# Fitting a nanobody to a phage transcriptional regulator

How can one binder cover exposed aromatic rings while also satisfying the charges around them? That is the problem at this site on a phage transcriptional regulator from Actinomycetota. A helix presents tyrosine and tryptophan beside arginine and aspartate, and a nearby loop and strand add basic side chains and a leucine.

Target sequence: MAHATKCAAPEGNRGRDEWMTVIEMQEYMGASRSKAYDLIWPGEIDSYRLGRKLLVSRASVDAYIESRGGRK

Starting nanobody (VHH): QVQLQESGGGLVQPGGSLRLSCAASGFTFSNYFMYWVRQAPEKGLEWVSVIYDGGDTSYYADSVKGRFTVSRDNAKNTLYLQMNSLKPEDAAQYYCAKDAGDDYGELWDVRGQGTQVTVSS

Backbone model:
């Protein structure tokens, strides 16, 4: 029985665990790569850079979509 | 395979200008965003600029906005960085970098060996 390979995520961790790649952001929003980066570089969407890694906050994307009245 | 070669660095006085070049080979240059990043002694890598694959869209770090201009020539597979009004804090090793493309959380996947920019008063 494989109990230990997948520990339960901490309950309050959902917002921090909802980082996504730019490709995942594109799929989530239905956006081109250029459009996704147009939101990232000016700071309209929160991102995290660690060396050459770039991750995007899903909560920030949701807030952007909601502020625009839904689907673009 | 993928190769990036920066050039054009050197010694310049504050307020001076330099133009960096980056010769690219081993990939379809016109399909990828390109980046400039830099590293000063005892500091981490700092993103400087991005230019989109068509060359019409670019963004800059606040520290260089208004002074640096990124451009590309897709027919020559070459990326450029025009640096004006240089300051001592701009002194660094400058690298060009190729967008990762198939992004698995990476911004770039290959960078060159860099070219040194030194600004001295």
């Amino acid at each position: 029985m494989a109990h230990a390979t997948k520990c339960a995520a901490p309950e309050g961790n959902r917002g921090r665990d909802e980082w996504m790649t730019v490709i995942e952001m594109q799929e989530y929003m239905g956006a081109s790569r250029s459009k996704a980066y147009d939101l990232i570089w000016p700071g309209e969407i929160d991102s995290y850079r660690l060396g050459r890694k770039l991750l995007v906050s899903r909560a920030s994307v949701d807030a952007y979509i909601e502020s625009r009245g839904g689907r673009k | 395979q993928v190769q990036l070669q920066e050039s054009g660095g050197g010694l310049v006085q504050p307020g001076g200008s330099l133009r960096l070049s980056c010769a690219a080979s081993g990939f379809t240059f016109s399909n990828y965003f390109m980046y400039w990043v830099r590293q000063a002694p005892e500091k981490g890598l700092e993103w400087v600029s991005v230019i989109y694959d068509g060359g019409d869209t670019s963004y800059y770090a606040d520290s260089v906005k208004g002074r640096f201009t990124v451009s590309r020539d897709n027919a020559k597979n070459t990326l450029y960085l025009q640096m004006n009004s240089l300051k001592p804090e701009d002194a660094a090793q400058y690298y060009c970098a190729k967008d990762a493309g198939d992004d698995y959380g990476e911004l770039w996947d290959v960078r060159g060996q860099g070219t040194q920019v030194t600004v001295s008063s």

Residues are numbered sequentially along each chain, not by an antibody scheme, and every mutation is in the binder. Each verdict on binding is a prediction drawn from a computed structure, and nothing here is measured. Each mutant is made from and compared with the current lead, which at first is the starting nanobody.

## Tyr59 to Leu and Asp102 to Lys

Problem: What happens when Tyr59 in CDR2 becomes Leu and Asp102 in CDR3 becomes Lys?

Solution: The pair is predicted to be harmful and is dropped. Tyr59 hydrogen-bonds to target Asp38 and rests against Trp41 and Pro42, while binder Asp102 only grazes target Ile23. Leucine cannot make that hydrogen bond, and lysine reverses a charge, but the mutant cannot be placed reliably and neither mutation can be singled out.

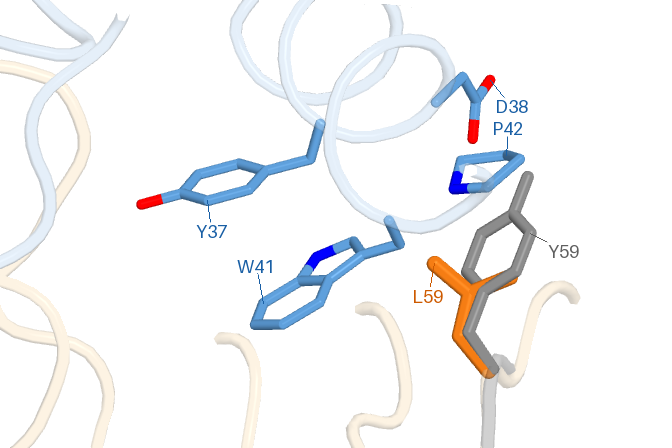
Tyr59 to Leu, overlaid on the earlier pose, with the old side chain gray, the new one orange, and target Tyr37, Asp38, Trp41 and Pro42 blue. Each close-up shows one of several predicted models, with close polar atoms joined by dashes; the discussion ignores those that don't recur across predictions.

## Gly101 to Leu

Problem: How does CDR3 respond when Gly101 becomes Leu?

Solution: This mutation is predicted to be harmless, with no real gain, so the current lead stays. A backbone hydrogen bond to target Arg33 gives way to packing against the same residue, and binder Asp109 loses its backbone bond to target Arg52. The gains and losses may roughly cancel.

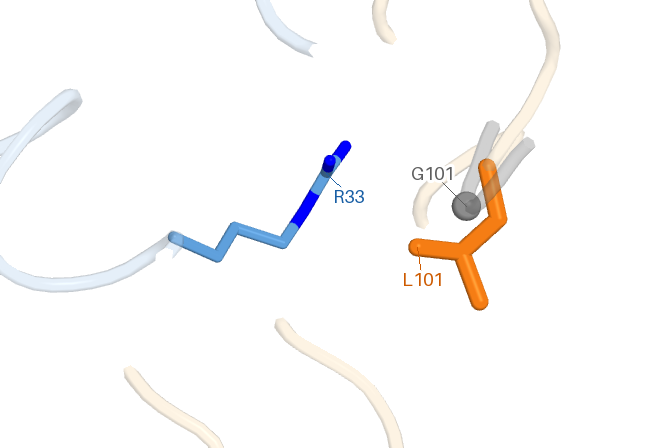
Gly101 to Leu beside target Arg33.

## Leu107 to Gly

Problem: What follows from changing Leu107 in CDR3 to Gly?

Solution: The change is predicted to be harmful, and leucine stays. Its side chain nestles among target Tyr37, Trp41 and Leu54, while its backbone hydrogen-bonds to that of target Arg52. The mutant has no dependable pose, but glycine would presumably leave this hydrophobic patch uncovered and loosen the loop.

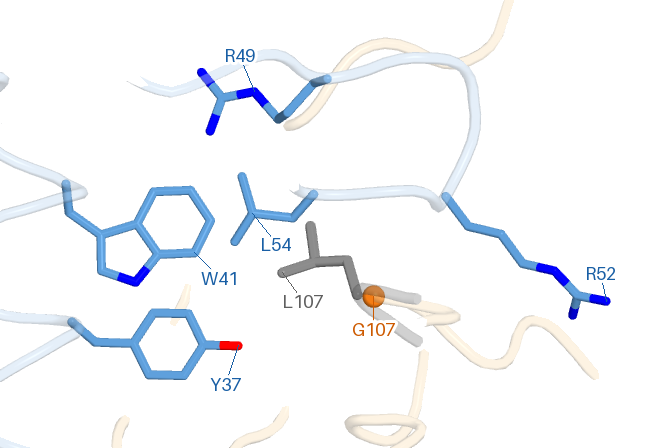
Leu107 to Gly, overlaid on the earlier pose, with target Tyr37, Trp41, Arg49, Arg52 and Leu54.

## Asp103 to Asn

Problem: What is the effect of changing Asp103 in CDR3 to Asn?

Solution: The swap is predicted to be neutral and is not kept. Both side chains lie against target Ile23. They have nearly the same shape, and this contact with a hydrocarbon side chain has no evident use for a charge.

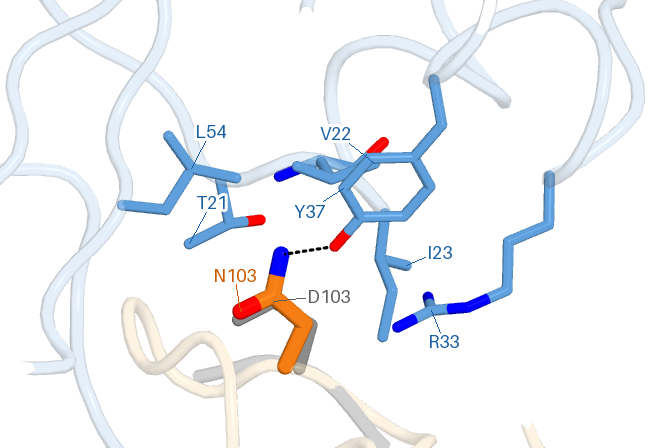
Asp103 to Asn with target Thr21, Val22, Ile23, Arg33, Tyr37 and Leu54.

## Thr57 to Arg and Gly101 to Arg

Problem: How does the binder fare with Arg replacing both Thr57 in CDR2 and Gly101 in CDR3?

Solution: Together they are predicted to be helpful, and this mutant becomes the current lead. Thr57 hardly reaches target Asp38, whereas the long, positive Arg57 forms a salt bridge with it. Arg101 trades a backbone hydrogen bond to target Arg33 for packing, which brings like charges close. Binder Trp108 also gains a backbone bond to target Arg52. The salt bridge is a plausible source of the gain, but neither mutation is tested alone.

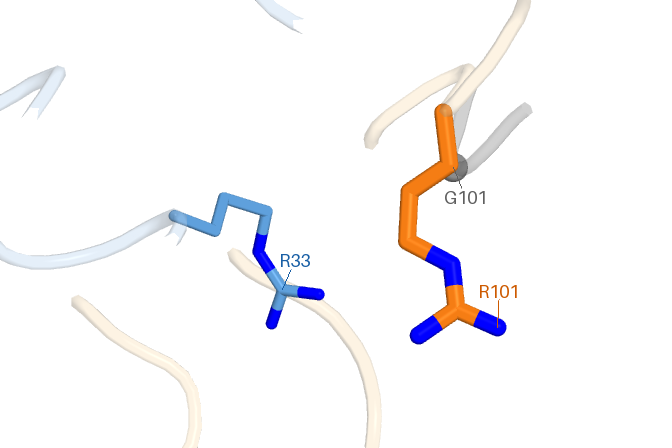
Gly101 to Arg beside target Arg33, with the old binder laid onto the new pose.

## Phe33 to Ile

Problem: What happens in CDR1 when Phe33 becomes Ile?

Solution: Isoleucine is predicted to be harmful and is set aside. The phenylalanine ring lies across Arg33, Ser34 and Tyr37 of the target helix. No trustworthy pose emerges for the mutant, though a shorter, branched side chain probably cannot cover the same surface.

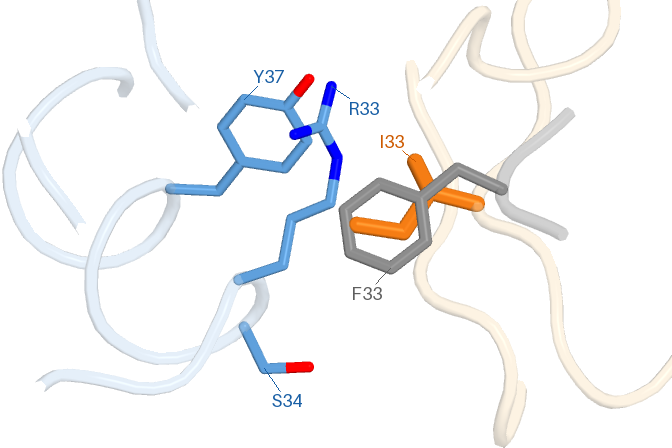
Phe33 to Ile with target Arg33, Ser34 and Tyr37.

## Val50 to Trp

Problem: How does changing Val50 in CDR2 to Trp affect the design?

Solution: It is predicted to be very harmful, so valine remains. Val50 touches target Trp41, as do binder Tyr35, Trp47, Tyr59 and Leu107. A bulky indole may overcrowd this cluster, although the mutant's placement is too uncertain to show a clash.

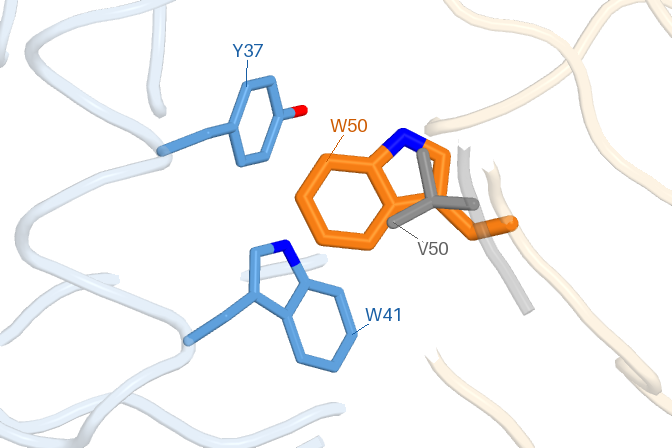
Val50 to Trp with target Tyr37 and Trp41.

## Leu107 to Glu

Problem: What if Leu107 in CDR3 becomes Glu?

Solution: Glutamate is predicted to be harmful, and the current lead stands. Leucine now contacts target Tyr37, Trp41, Arg52 and Leu54, whereas the mutant finds no convincing pose. Burying a carboxylate here is probably costly even with an arginine nearby. Together with the glycine result, this suggests a need for nonpolar bulk.

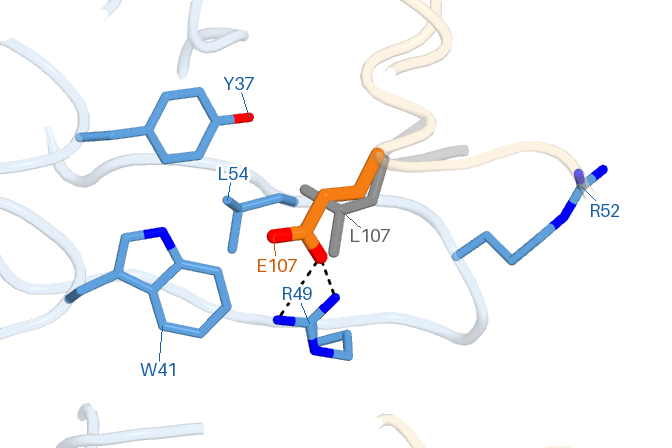
Leu107 to Glu with target Tyr37, Trp41, Arg49, Arg52 and Leu54.

## Tyr52 to Asp

Problem: What comes of replacing Tyr52 in CDR2 with Asp?

Solution: The mutation is predicted to be severely harmful and is discarded. Tyrosine sits against target Ser34, Tyr37 and Asp38, hydrogen-bonding to both the backbone and side chain of Asp38. The new contacts are uncertain, but aspartate lacks the ring and the reach, and it may repel target Asp38.

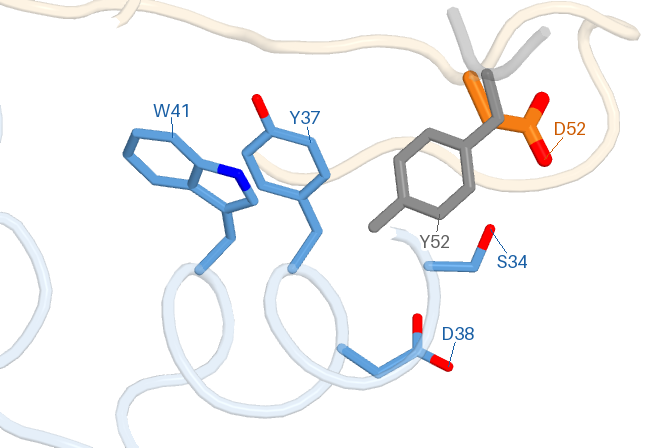
Tyr52 to Asp with target Ser34, Tyr37, Asp38 and Trp41.

## Tyr52 to Asn and Tyr59 to Met

Problem: How does CDR2 fare with Tyr52 changed to Asn and Tyr59 to Met?

Solution: This combination is predicted to be harmful, so both tyrosines stay. Asn52 makes no lasting contact and Met59 touches only target Trp41, so neither position bonds to target Asp38 any longer. Binder Tyr35 and Trp47 also lose target Trp41, and binder Leu107 loses target Tyr37. New contacts from binder Phe33 to target Trp41 and binder Asp53 to target Ser34 apparently do not compensate.

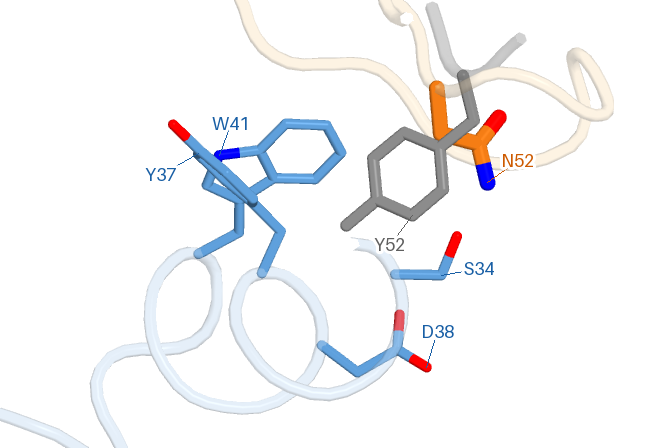
Tyr52 to Asn with target Ser34, Tyr37, Asp38 and Trp41.

## Trp108 to Asp

Problem: What happens when Trp108, beside target Arg52, becomes Asp?

Solution: Aspartate is predicted to be very harmful here and is not adopted. This CDR3 tryptophan leans on target Arg52 and bonds to it through the backbone. An acid might seem a natural partner for arginine, yet the mutant cannot be positioned with confidence. The broad indole surface may matter more than an opposite charge.

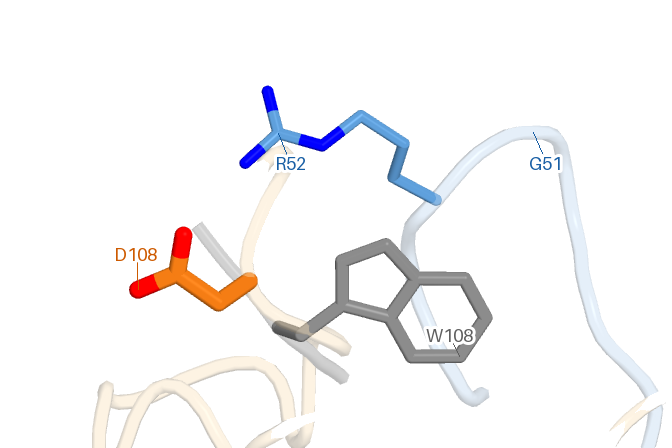
Trp108 to Asp with target Gly51 and Arg52.

## Phe33 to Trp

Problem: What does changing Phe33 in CDR1 to Trp do?

Solution: Tryptophan is predicted to be helpful and joins the current lead. It contacts the same target residues, Arg33, Ser34 and Tyr37, and its larger ring system may cover them more fully. Nearby, binder Tyr59 gains packing against target Asp38. Three contacts lapse: binder Tyr52 with target Tyr37, binder Arg101 with target Arg33, and the backbone bond from binder Trp108 to target Arg52.

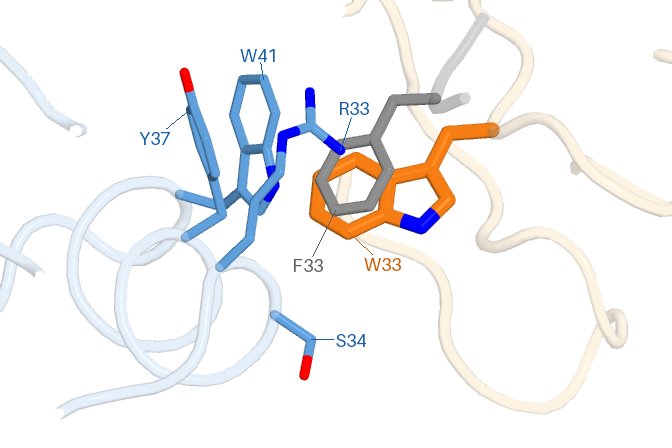
Phe33 to Trp with target Arg33, Ser34, Tyr37 and Trp41.

## Tyr104 to Asp

Problem: How does the design respond when Tyr104 in CDR3 becomes Asp?

Solution: The change is predicted to be harmless but no advance, and tyrosine stays. Tyr104 only brushes target Lys53, while Asp104 makes a backbone hydrogen bond to it, and binder Trp108 regains its bond to target Arg52. Extra hydrogen bonds in a model need not mean better predicted binding.

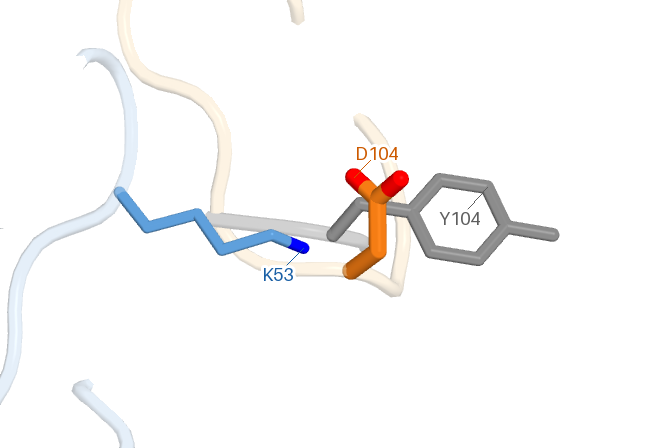
Tyr104 to Asp beside target Lys53.

## Tyr52 to Ile and Arg57 to Asn

Problem: What results from changing Tyr52 to Ile and Arg57 to Asn in CDR2?

Solution: The two are predicted to be strongly harmful and are dropped. In the current lead, Tyr52 packs against and hydrogen-bonds to target Asp38 and Trp41, and binder Arg57 forms its salt bridge with that aspartate. The mutant lacks a reliable pose. Losing both the hydroxyl and the positive charge probably leaves target Asp38 poorly partnered.

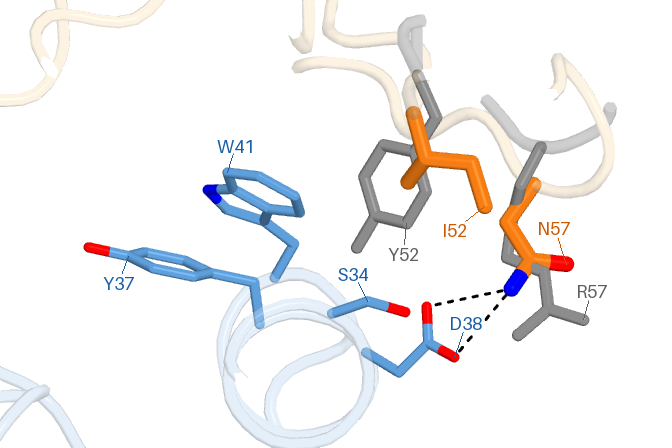
Tyr52 to Ile and Arg57 to Asn with target Ser34, Tyr37, Asp38 and Trp41.

## Asp109 to Ile

Problem: What if Asp109 in CDR3 becomes Ile?

Solution: Isoleucine is predicted to be neutral, and the current lead is unchanged. Neither residue holds a persistent contact with the target, which may be why such different chemistry is tolerated. Binder Tyr52 gains a hydrogen bond to the backbone of target Ser34, with no evident benefit.

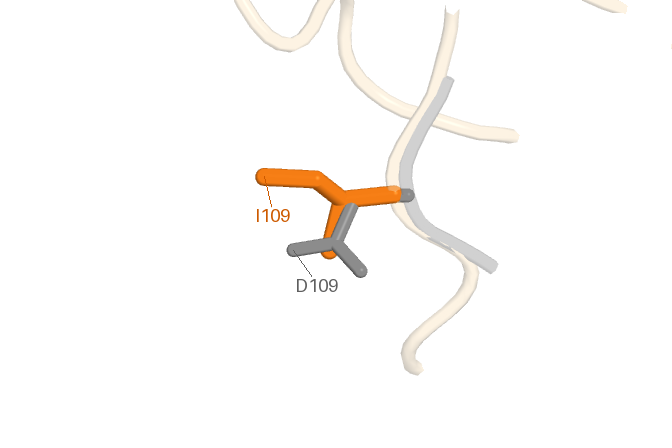
Asp109 to Ile, with no target residue near enough to draw.

## Trp33 to Met

Problem: How does CDR1 fare when Trp33 becomes Met?

Solution: Methionine is predicted to be very harmful, so tryptophan is retained. Met33 keeps the contact with target Tyr37 but loses those with Arg33 and Ser34. Binder Tyr59 stops packing against target Asp38, although binder Tyr52 gains a bond to the backbone of target Ser34. As with isoleucine, hydrophobicity alone seems a poor substitute for a flat ring.

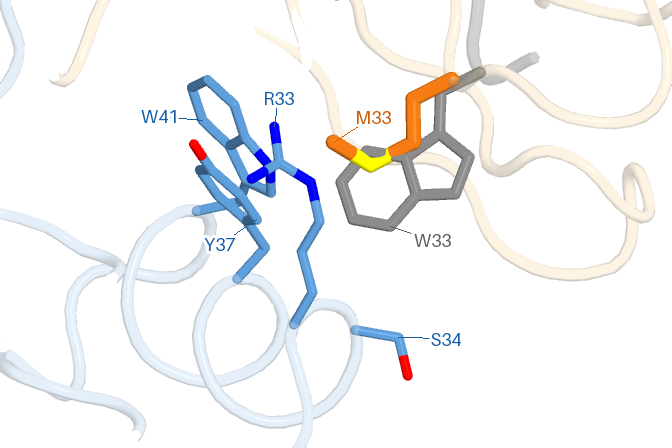
Trp33 to Met with target Arg33, Ser34, Tyr37 and Trp41.

## Tyr52 to Lys and Tyr59 to Lys

Problem: What happens when Tyr52 and Tyr59, both near target Asp38, become Lys?

Solution: This mutant's changes are predicted to be severely harmful and are not kept. Both tyrosines hydrogen-bond to target Asp38 and lie against Trp41, with binder Tyr59 also reaching target Pro42. Lysines could in principle pair with the aspartate, but no credible pose appears. Flexible, charged chains probably cannot replace the rings' packing.

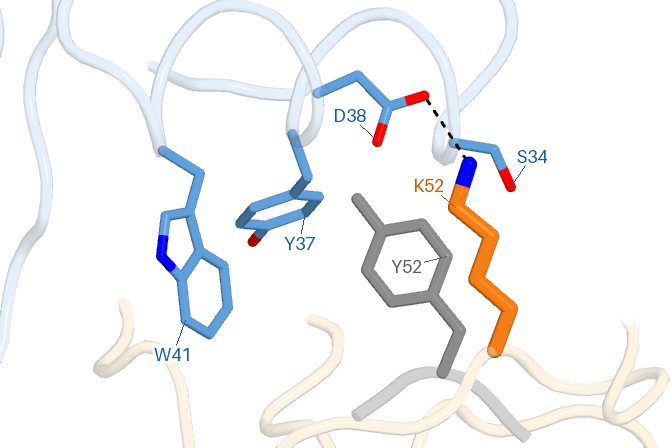
Tyr52 to Lys with target Ser34, Tyr37, Asp38 and Trp41.

## Trp33 to Glu and Tyr52 to Arg

Problem: What follows from changing Trp33 in CDR1 to Glu and Tyr52 in CDR2 to Arg?

Solution: The pair is predicted to be highly harmful, and the current lead holds. Between them, the two rings cover target Arg33, Ser34, Tyr37, Asp38 and Trp41. The new charges look complementary to the helix on paper, yet the mutant's placement is unresolved. Lost aromatic packing is a likely cause, though each mutation's share is unknown.

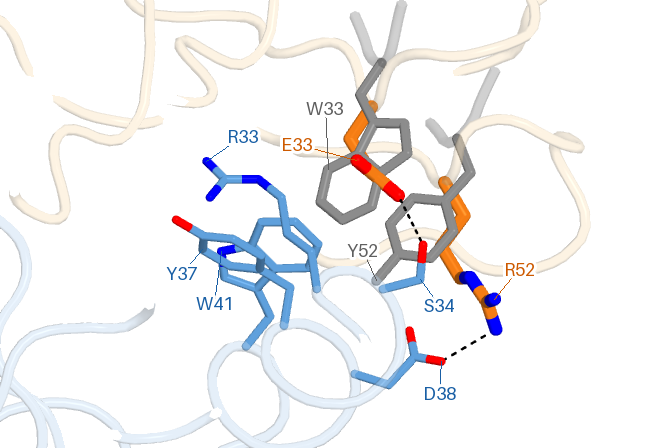
Tyr52 to Arg and Trp33 to Glu with target Arg33, Ser34, Tyr37, Asp38 and Trp41.

## Asp103 to Ser

Problem: What is the effect of changing Asp103 in CDR3 to Ser?

Solution: Serine is predicted to be helpful, and this mutant becomes the current lead. Asp103 only skims target Ile23 and Ser103 has no stable contact, so the local contacts do not explain the gain. Elsewhere, binder Trp47 meets target Arg49 and binder Trp108 recovers its backbone bond to target Arg52. Because asparagine made no difference in an earlier lead, small size or loop shape may matter more than charge removal.

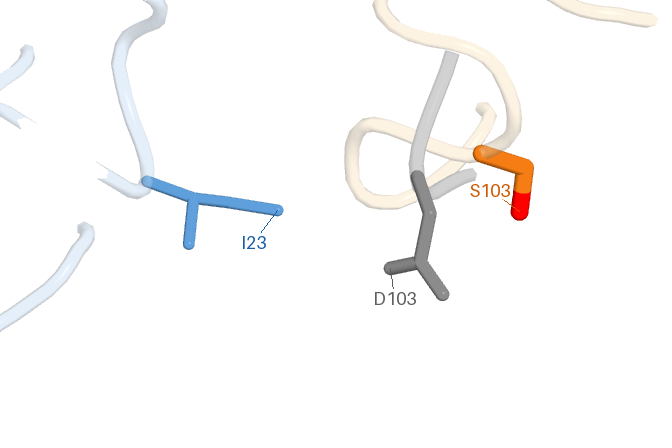
Asp103 to Ser beside target Ile23.

## What this target wants from a binder

The best design carries Phe33 to Trp, Thr57 to Arg, Gly101 to Arg and Asp103 to Ser. Its predicted binding is far better than that of the starting nanobody, and its interface is modelled with moderate confidence.

Final sequence: QVQLQESGGGLVQPGGSLRLSCAASGFTFSNYWMYWVRQAPEKGLEWVSVIYDGGDRSYYADSVKGRFTVSRDNAKNTLYLQMNSLKPEDAAQYYCAKDARDSYGELWDVRGQGTQVTVSS

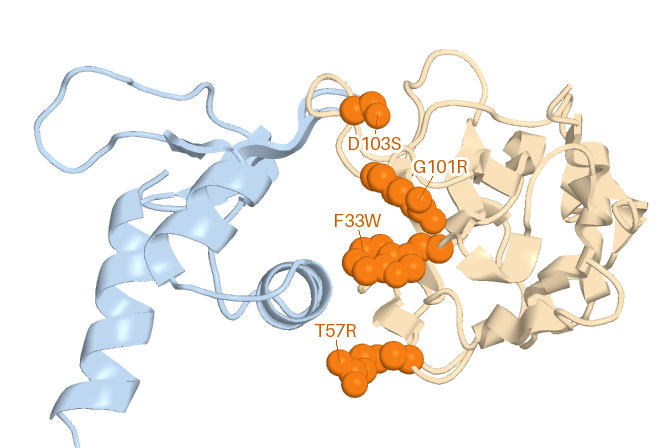
The final complex, with the target pale blue, the binder pale orange, and side chains that differ from the start as orange spheres.

The predictions favor aromatic cover for the target helix. Binder position 33 does best with a broad ring over target Arg33, Ser34 and Tyr37, with tryptophan ahead of phenylalanine. Tyrosines at binder positions 52 and 59 combine packing against target Trp41 with hydrogen bonds to Asp38. In CDR3, the favored residues are a nonpolar Leu107 among target Tyr37, Trp41 and Leu54, and Trp108 against target Arg52.

Salt bridges accompany this packing in the final model: binder Arg57 pairs with target Asp38, binder Asp99 and Asp102 with target Arg33, and binder Glu106 with target Arg52. The predicted benefit of Arg57 is seen only together with Arg101. Binder positions 101, 103, 104 and 109 appear more forgiving, with serine preferred at 103.

The predictions argue against trading the contacting rings for aliphatic or charged side chains, even when an opposite charge lies nearby on the target. They also disfavor stripping or charging the side chain of binder Leu107, and putting a bulky ring in place of the compact Val50 beside target Trp41.